Side-chain recognition of a PAAR domain by an antibody Fv

The target was a PAAR domain-containing protein from Paraburkholderia: MAERAHIYEGDHTTAGGTVADGIDGTGYNGRRMGYIGAHVTCPACGTTGRIGKNGERFEQDWYGKVPALEGDFCLCACNPKPALIASLHAWAVGDGREDG

The starting design was an antibody Fv: VH: QVQLVQSGAEVKKPGASVKVSCKASGYNLTDEFLHWVRQAPGQRLEWMGWIDPEQGKTRYSQKFQDRVTITRDTSTTTAYMELSSLRSEDTAVYYCALFIYDESGNYFGIWGQGTMVTVSS VL: DIVMTQSPDSLAVSLGERATINCKSSQSLLYSVDQKNYLAWYQQKPGQPPNLLIYWASTRASGVPDRFSGSGSGTDFTLTISSLQAEDVAVYYCHQFYGQELTFGGGTKVEIK

Co-folded model of the target and the binder:
């Protein structure tokens, strides 16, 4: 099964958008976890979209919200819908080494 | 269940304008986009444009952008399409339709009944 | 604009026989992010608005009989009615929703005989 990174506030879309909301009570480096339905700004079309699912996933609610994953959509006015890009996956996965 | 109900048939002279309404019931104006599509007798469907009813943003087909205006009134859940400078070629049935975009699909799933606009001298 | 070309313009098929409708787009409708083709098929009977049959090229909409199937990818798509019924007399349209300018095919009129 391919692993998909979680999305956080401040993460971008393929169209230059920015995730603008997160799940209260969560966080990584001061950024809350993004969720399905969270607002995403989109400068390419000038609208504010919401995160939509791309594909099936293990549905775990965090305070009543479903966490967003890399590759989920920004449901703004763009066609086709931009995809979310995880910043922390790219940085967190880059070193698989464990050192004391 | 969501329904789209359009205003009645209209007869117009060349050069006039027409404004067709589309009232949604069972549907709150939210993130779904409302589109206008027309069909001249015996011709293919032509997309005219959409409105994001939440934010009021519009996009018009290149063909119609100089003559079409799409608006909405969120308090009455009604969208409007106005076409100006009418010509005989604008004689057509005009449809409003909801474009459904979610994890289950991406399509025109709900259509109004159509409004016949006849442009005659 | 993405040009949608349907063939044939009209088709006469005996009851119970297969009807095949082709649709070609001027550019690929396959979106790499979700690996889906952004193409739908609609049925339109006289005096009625279009009715959705197939979306994402091959997924039947709710309530659509199994005899309707869609196939193809990229630029070439096919709607198949495996066993034509009397109620299937209609005009069929393909429609793309990949580009900002949404466009429809020219339609294929399906008749019995």
């Amino acid at each position: 099964m391919a692993e998909r990174a979680h999305i956080y506030e401040g993460d971008h879309t393929t169209a230059g958008g920015t995730v603008a909301d997160g799940i209260d009570g969560t966080g990584y480096n001061g950024r809350r976890m993004g969720y399905i339905g969270a607002h995403v700004t989109c400068p390419a079309c000038g609208t504010t979209g919401r995160i939509g699912k791309n594909g099936e996933r293990f549905e775990q609610d965090w305070y009543g919200k479903v966490p967003a994953l890399e590759g989920d959509f920004c449901l703004c006015a763009c066609n086709p819908k931009p995809a979310l890009i995880a910043s922390l996956h790219a940085w967190a996965v880059g070193d698989g080494r464990e050192d004391g | 269940q969501v329904q789209l109900v359009q205003s009645g048939a209209e007869v117009k002279k060349p050069g006039a304008s027409v404004k067709v309404s589309c009232k949604a019931s069972g549907y709150n104006l939210t993130d779904e986009f409302l589109h206008w599509v027309r069909q001249a007798p015996g011709q293919r469907l032509e997309w005219m444009g959409w409105i994001d009813p939440e934010q009021g943003k519009t996009r018009y087909s290149q063909k119609f952008q100089d003559r079409v205006t799409i608006t909405r009134d969120t308090s009455t859940t009604t969208a409007y399409m106005e076409l100006s400078s009418l010509r005989s070629e604008d004689t057509a049935v005009y449809y409003c339709a909801l474009f459904i975009y979610d994890e289950s699909g991406n399509y025109f799933g709900i259509w109004g009944q159509g409004t016949m606009v006849t442009v005659s001298s | 604009d993405i040009v949608m070309t349907q063939s044939p313009d009209s088709l006469a098929v005996s009851l119970g026989e297969r009807a095949t409708i082709n649709c070609k787009s001027s550019q690929s409708l396959l979106y790499s992010v979700d690996q889906k083709n952004y193409l739908a098929w609609y049925q339109q009977k006289p005096g009625q608005p279009p009715n959705l049959l197939i979306y994402w090229a091959s997924t039947r909409a709710s309530g659509v009989p199994d005899r309707f199937s869609g196939s193809g990818s990229g630029t070439d798509f096919t709607l198949t009615i495996s066993s034509l019924q009397a109620e299937d007399v209609a005009v069929y349209y393909c429609h793309q929703f990949y580009g900002q300018e949404l466009t429809f095919g020219g339609g294929t009129k399906v008749e019995i005989k």

Residues are numbered sequentially along each chain; H: and L: mark the binder's heavy and light chains, and unprefixed residues are the target's. All structures and binding effects were computed rather than measured.

The starting light chain gathered L:Y31, L:Y38 and L:Y98 around P80 and set L:V33 and L:D34 against F73, with hydrogen bonds to N54, N79 and K81. In the heavy chain, H:F33 and H:W50 covered A77, H:Q55 and H:K57 met T48 and T47, H:Y101 lay against L75 and K81, and H:D31 formed a salt bridge with R50. Each candidate was compared with the parent sequence, the best design up to that point.

Candidate 1. The variant carrying H:E103D and L:Y38V was predicted to bind far worse than the parent sequence. H:E103 had only grazed K53, while L:Y38 had rested on P80. No reliable pose emerged, but valine may have been too short to replace the ring.

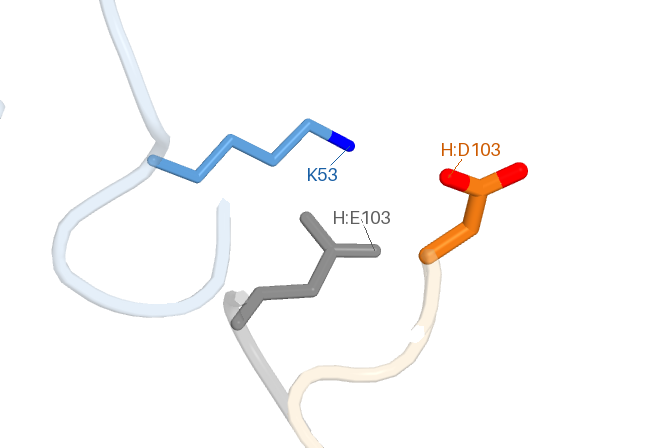
H:E103D overlaid on the parent pose near K53, with the old side chain gray, the new one orange and target residues blue. In every panel, a dashed line is a polar contact in that particular model; the text follows the consensus of the predictions, so the two can differ.

Candidate 2. With H:D52E and L:Y38F, the modelled grip was far looser. H:D52 had brushed T47, and phenylalanine kept the ring that had met P80 but lacked its hydroxyl. Without a dependable pose, the contacts could not explain why such conservative changes cost so much.

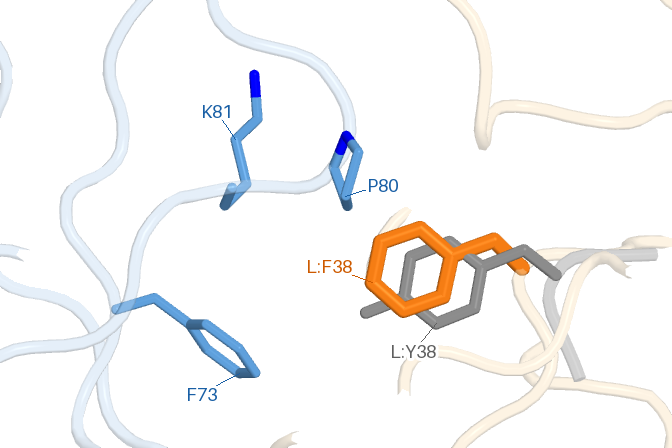
L:Y38F beside F73, P80 and K81.

Candidate 3. Here L:Y31D and L:F97D sharply lowered predicted binding. L:Y31 had covered P80 and hydrogen-bonded to the K81 backbone; L:F97 had scarcely reached N79. The complex was unresolved, though a short carboxylate would be a poor substitute for tyrosine against a nonpolar proline.

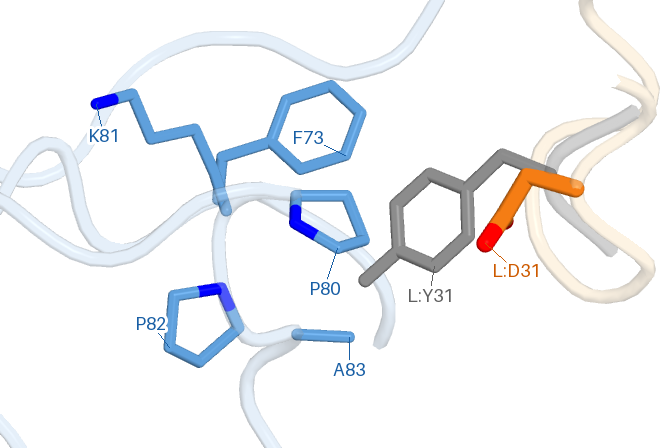
L:Y31D overlaid on the parent pose near F73, P80 and K81.

Candidate 4. Once L:Y31F and L:Y98G were in the sequence, expected affinity was much lower. The pair removed a hydroxyl from the residue bonded to K81 and an entire ring from beside P80. Either loss could have mattered, and no trustworthy pose was found.

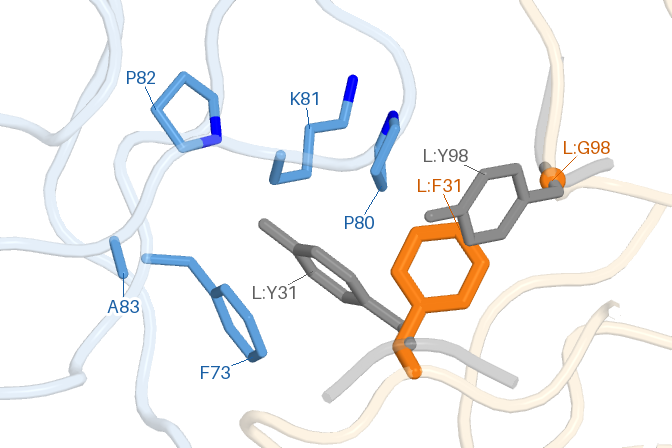
L:Y31F and L:Y98G overlaid on the parent pose near P80 and K81.

Candidate 5. According to the prediction, the variant with H:E32Y and H:S104D bound worse than the parent sequence. Neither original residue had touched the target consistently, and the variant's placement was uncertain, so contacts offered no explanation.

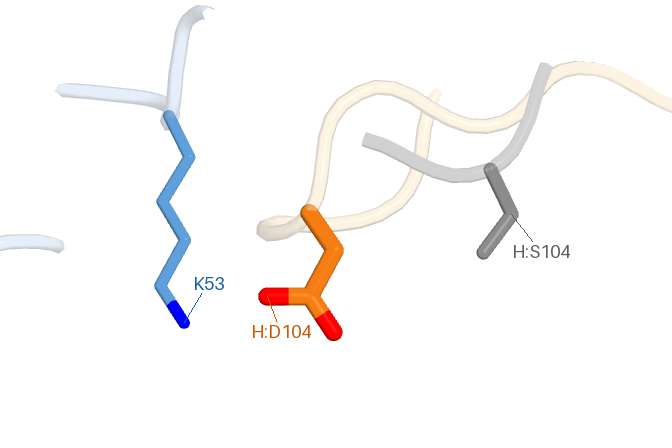
H:S104D overlaid on the parent pose near K53.

Candidate 6. With H:E103L and L:Y38W, the modelled grip was tighter. Where glutamate had grazed K53, leucine packed against I36, G37 and R50 and formed a backbone-to-backbone hydrogen bond with K53. Tryptophan kept P80 and added F73 and K81, and L:Y31 also reached F73. Broader nonpolar packing at both sites plausibly outweighed the loss of the H:Q55 bond to T48 and the H:K57 contact with T47. This became the parent sequence.

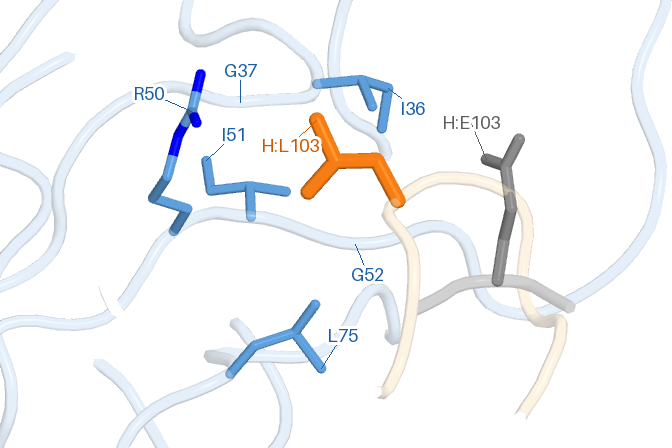
H:E103L near I36, G37 and R50, with the old binder overlaid on the new pose.

Candidate 7. Here H:L103Y and L:D34E greatly reduced predicted binding, leaving no reliable pose. Tyrosine may have been too bulky for the leucine's place against I36, G37 and R50, although lengthening the acid beside F73 could also have contributed.

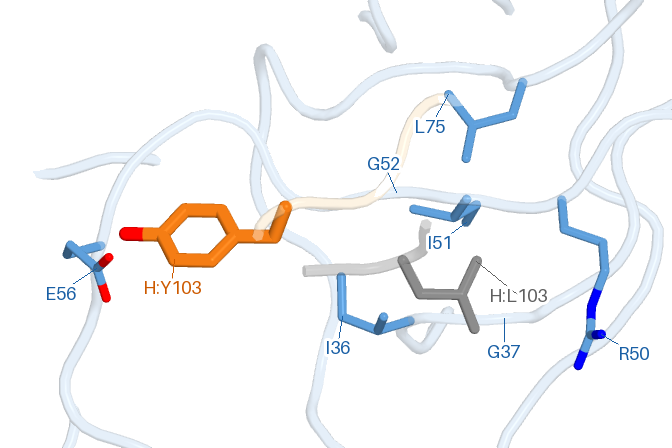
H:L103Y overlaid on the parent pose near I36, G37 and R50.

Candidate 8. Once H:F33P and H:S104D were introduced, expected affinity was higher. Proline kept only A77 of the phenylalanine's contacts with T47, C76 and A77, while H:D52 settled against T47. Aspartate turned serine's glancing contact with K53 into a salt bridge, a plausible source of the gain. Because H:S104D had also appeared in candidate 5, any benefit seemed to depend on context. Both mutations were kept.

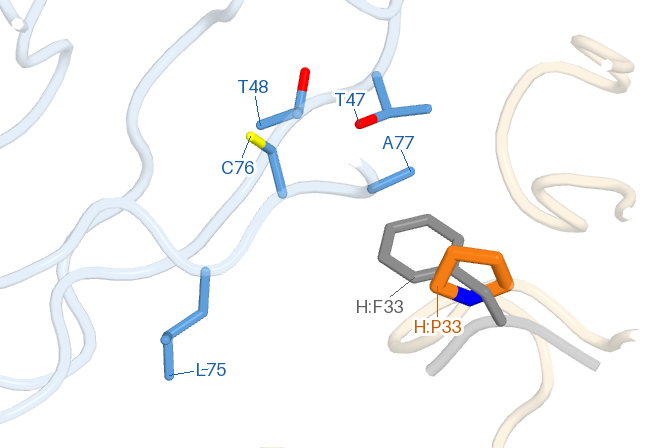
H:F33P near T47, C76 and A77.

Candidate 9. The variant bearing H:Y101N and L:F97N was predicted to bind far worse. H:Y101 had lain against F73, L75 and K81, whereas L:F97 had only skimmed N79. Two aromatic rings gave way to small amides, and with no credible pose their effects could not be separated.

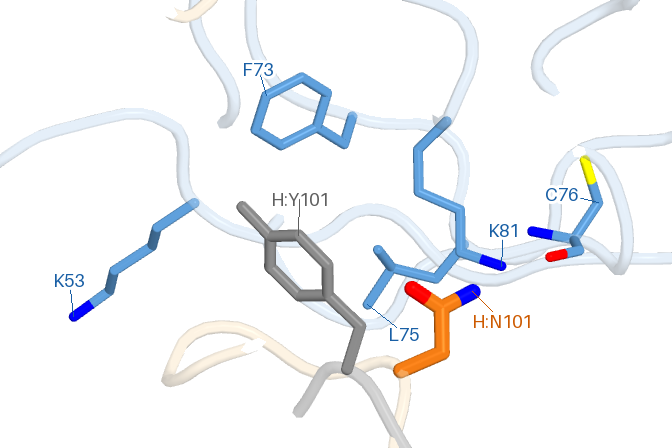
H:Y101N overlaid on the parent pose near F73, L75 and K81.

Candidate 10. With H:N106D and L:G99H, the computed grip tightened. Position H:106 made no lasting target contact before or after, and histidine, like glycine, only brushed N79. H:Y101 gained a hydrogen bond to N79, suggesting an indirect effect. Both mutations entered the parent sequence.

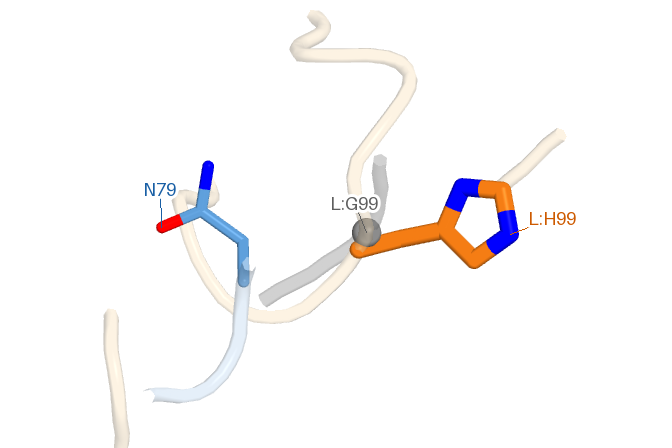
L:G99H beside N79.

Candidate 11. Here H:K57R and L:D34G steeply lowered predicted binding. Arginine met G46 as lysine had, but glycine gave up F73 and barely reached N54. Although L:W56 picked up F73, L:Y31 lost both that contact and its bond to the K81 backbone, and H:Y101 lost its bond to N79. The aspartate may have helped hold the light-chain loop in position.

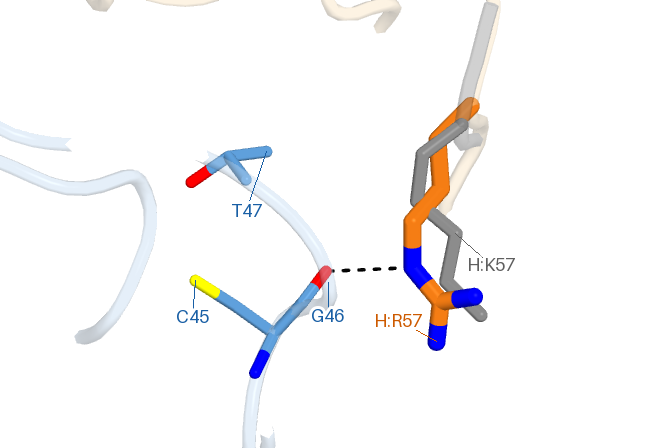
H:K57R near C45, G46 and T47.

Candidate 12. Once H:E32Y and H:Y101N were in place, expected affinity rose. Neither residue at H:32 engaged the target steadily. Asparagine kept K81 but gave up L75 and the N79 bond, and H:L103 lost I36, so the contacts did not account for the gain. Both mutations were carried forward, although each had earlier fared poorly with another partner and parent.

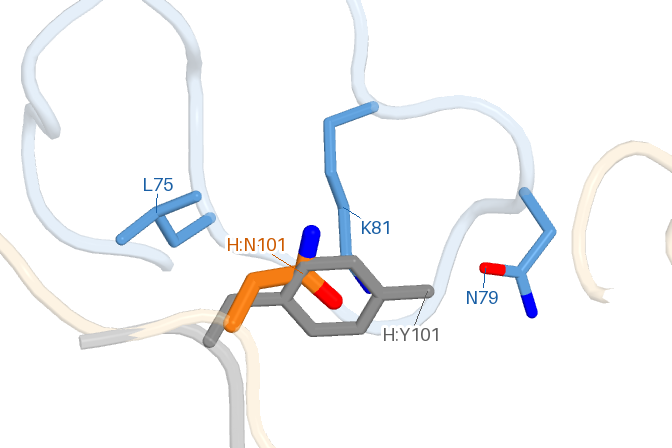
H:Y101N near L75, N79 and K81.

Candidate 13. According to the prediction, the variant with H:D52Y and L:Y31F bound far worse. No dependable pose was obtained. A large ring replaced the aspartate against T47, and L:Y31 lost its hydroxyl. As in candidate 4, this may have removed the bond to the K81 backbone.

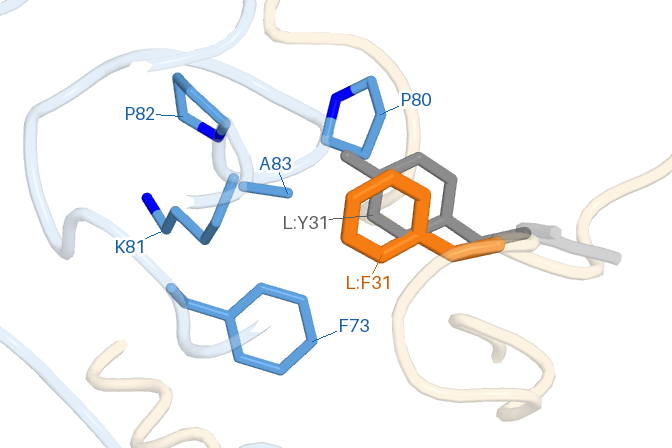
L:Y31F overlaid on the parent pose near F73, P80 and K81.

Candidate 14. With H:N101W and L:W38K, the modelled grip was much weaker and the pose uncertain. Both original residues had touched K81, and L:W38 had also covered F73 and P80. Lysine offered no flat face for that patch and might have repelled K81, while the new tryptophan could have crowded its neighbours.

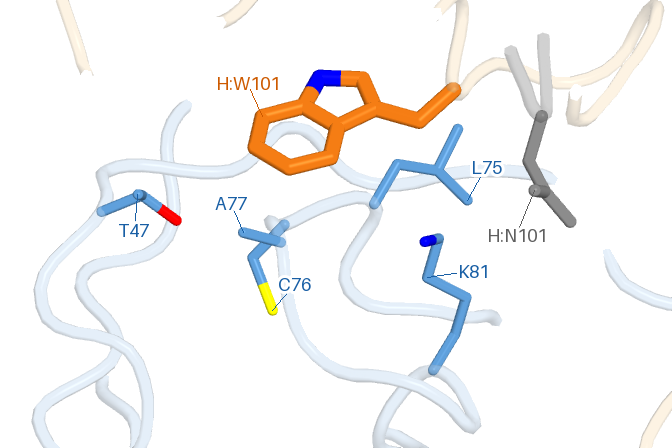
H:N101W near L75, A77 and K81.

Candidate 15. Here H:K57T and L:W38E cut predicted binding severely. Threonine kept G46, bonded to its backbone and added T47; H:Q55 gained T47 and a bond to T48, and H:R59 bonded to A44. Glutamate, however, kept only P80 of the tryptophan's contacts. H:N101 lost K81, and H:L103 lost G37 and its K53 bond. The new polar contacts apparently could not repay these losses.

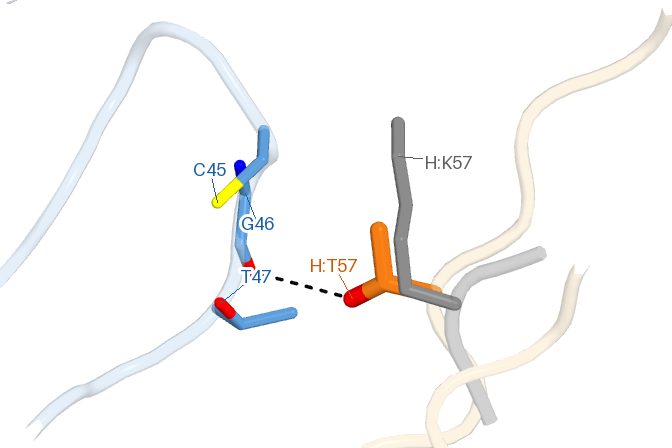
H:K57T near C45, G46 and T47.

Candidate 16. Once H:D102S and L:H99R were made, expected affinity fell far below that of the parent sequence. The original residues had only skirted L75 and N79, respectively, and no reliable pose emerged. Such marginal contacts left the drop unexplained.

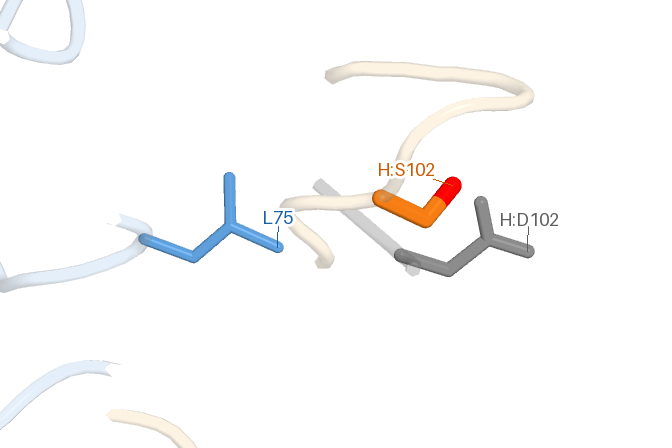
H:D102S overlaid on the parent pose near L75.

Candidate 17. The variant combining H:L103Y and L:Q100H was predicted to bind far worse and could not be placed with confidence. As in candidate 7, tyrosine may have fitted poorly against G37 and R50. Histidine also replaced a glutamine that had touched C78 and bonded to the N79 backbone.

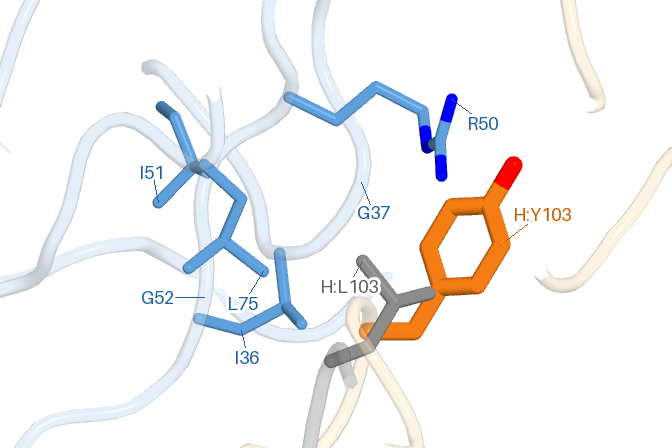
H:L103Y near I36, G37 and R50.

Candidate 18. With H:Q55D and H:L103E, the computed grip was far looser and the pose unresolved. H:Q55 had only grazed G46, T47 and T48. Restoring glutamate at H:103 probably sacrificed the leucine's packing against G37 and R50, consistent with candidate 6.

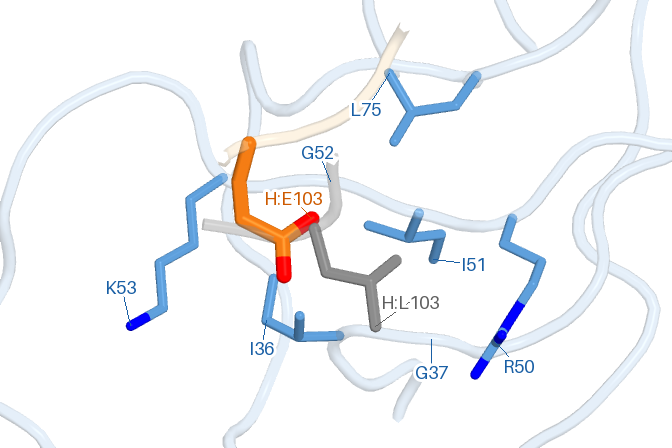
H:L103E overlaid on the parent pose near G37, R50 and K53.

The best design was candidate 12: VH: QVQLVQSGAEVKKPGASVKVSCKASGYNLTDYPLHWVRQAPGQRLEWMGWIDPEQGKTRYSQKFQDRVTITRDTSTTTAYMELSSLRSEDTAVYYCALFINDLDGDYFGIWGQGTMVTVSS VL: DIVMTQSPDSLAVSLGERATINCKSSQSLLYSVDQKNWLAWYQQKPGQPPNLLIYWASTRASGVPDRFSGSGSGTDFTLTISSLQAEDVAVYYCHQFYHQELTFGGGTKVEIK

It carried H:E32Y, H:F33P, H:Y101N, H:E103L, H:S104D, H:N106D, L:Y38W and L:G99H. It was predicted to bind far better than the starting design, with a confidently modelled interface.

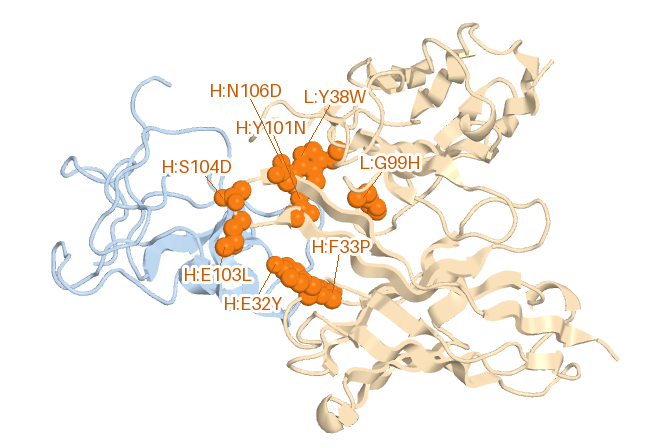
The final complex, with the target pale blue, the binder pale orange and side chains that differ from the start as orange spheres.

Because mutations came in pairs, individual preferences remained inferences. The predictions favored aromatic cover for F73, P80 and K81: tryptophan at L:38, tyrosine at L:98, and tyrosine at L:31, which also bonded to the K81 backbone. Around these, they favored keeping L:V33 and L:D34 against F73 and L:Q100 bonded to N79. In the heavy chain they favored a medium-sized nonpolar leucine at H:103 against G37 and R50, followed by aspartate at H:104 to pair with K53. H:W50, H:D52 and H:P33 completed the interface around T47 and A77, and asparagine sufficed at H:101 in the final setting. They disfavored combinations that placed small or charged residues at L:38, tyrosine or an acid at H:103, or larger residues at H:52, and those that replaced L:Y31, L:D34 or L:F97.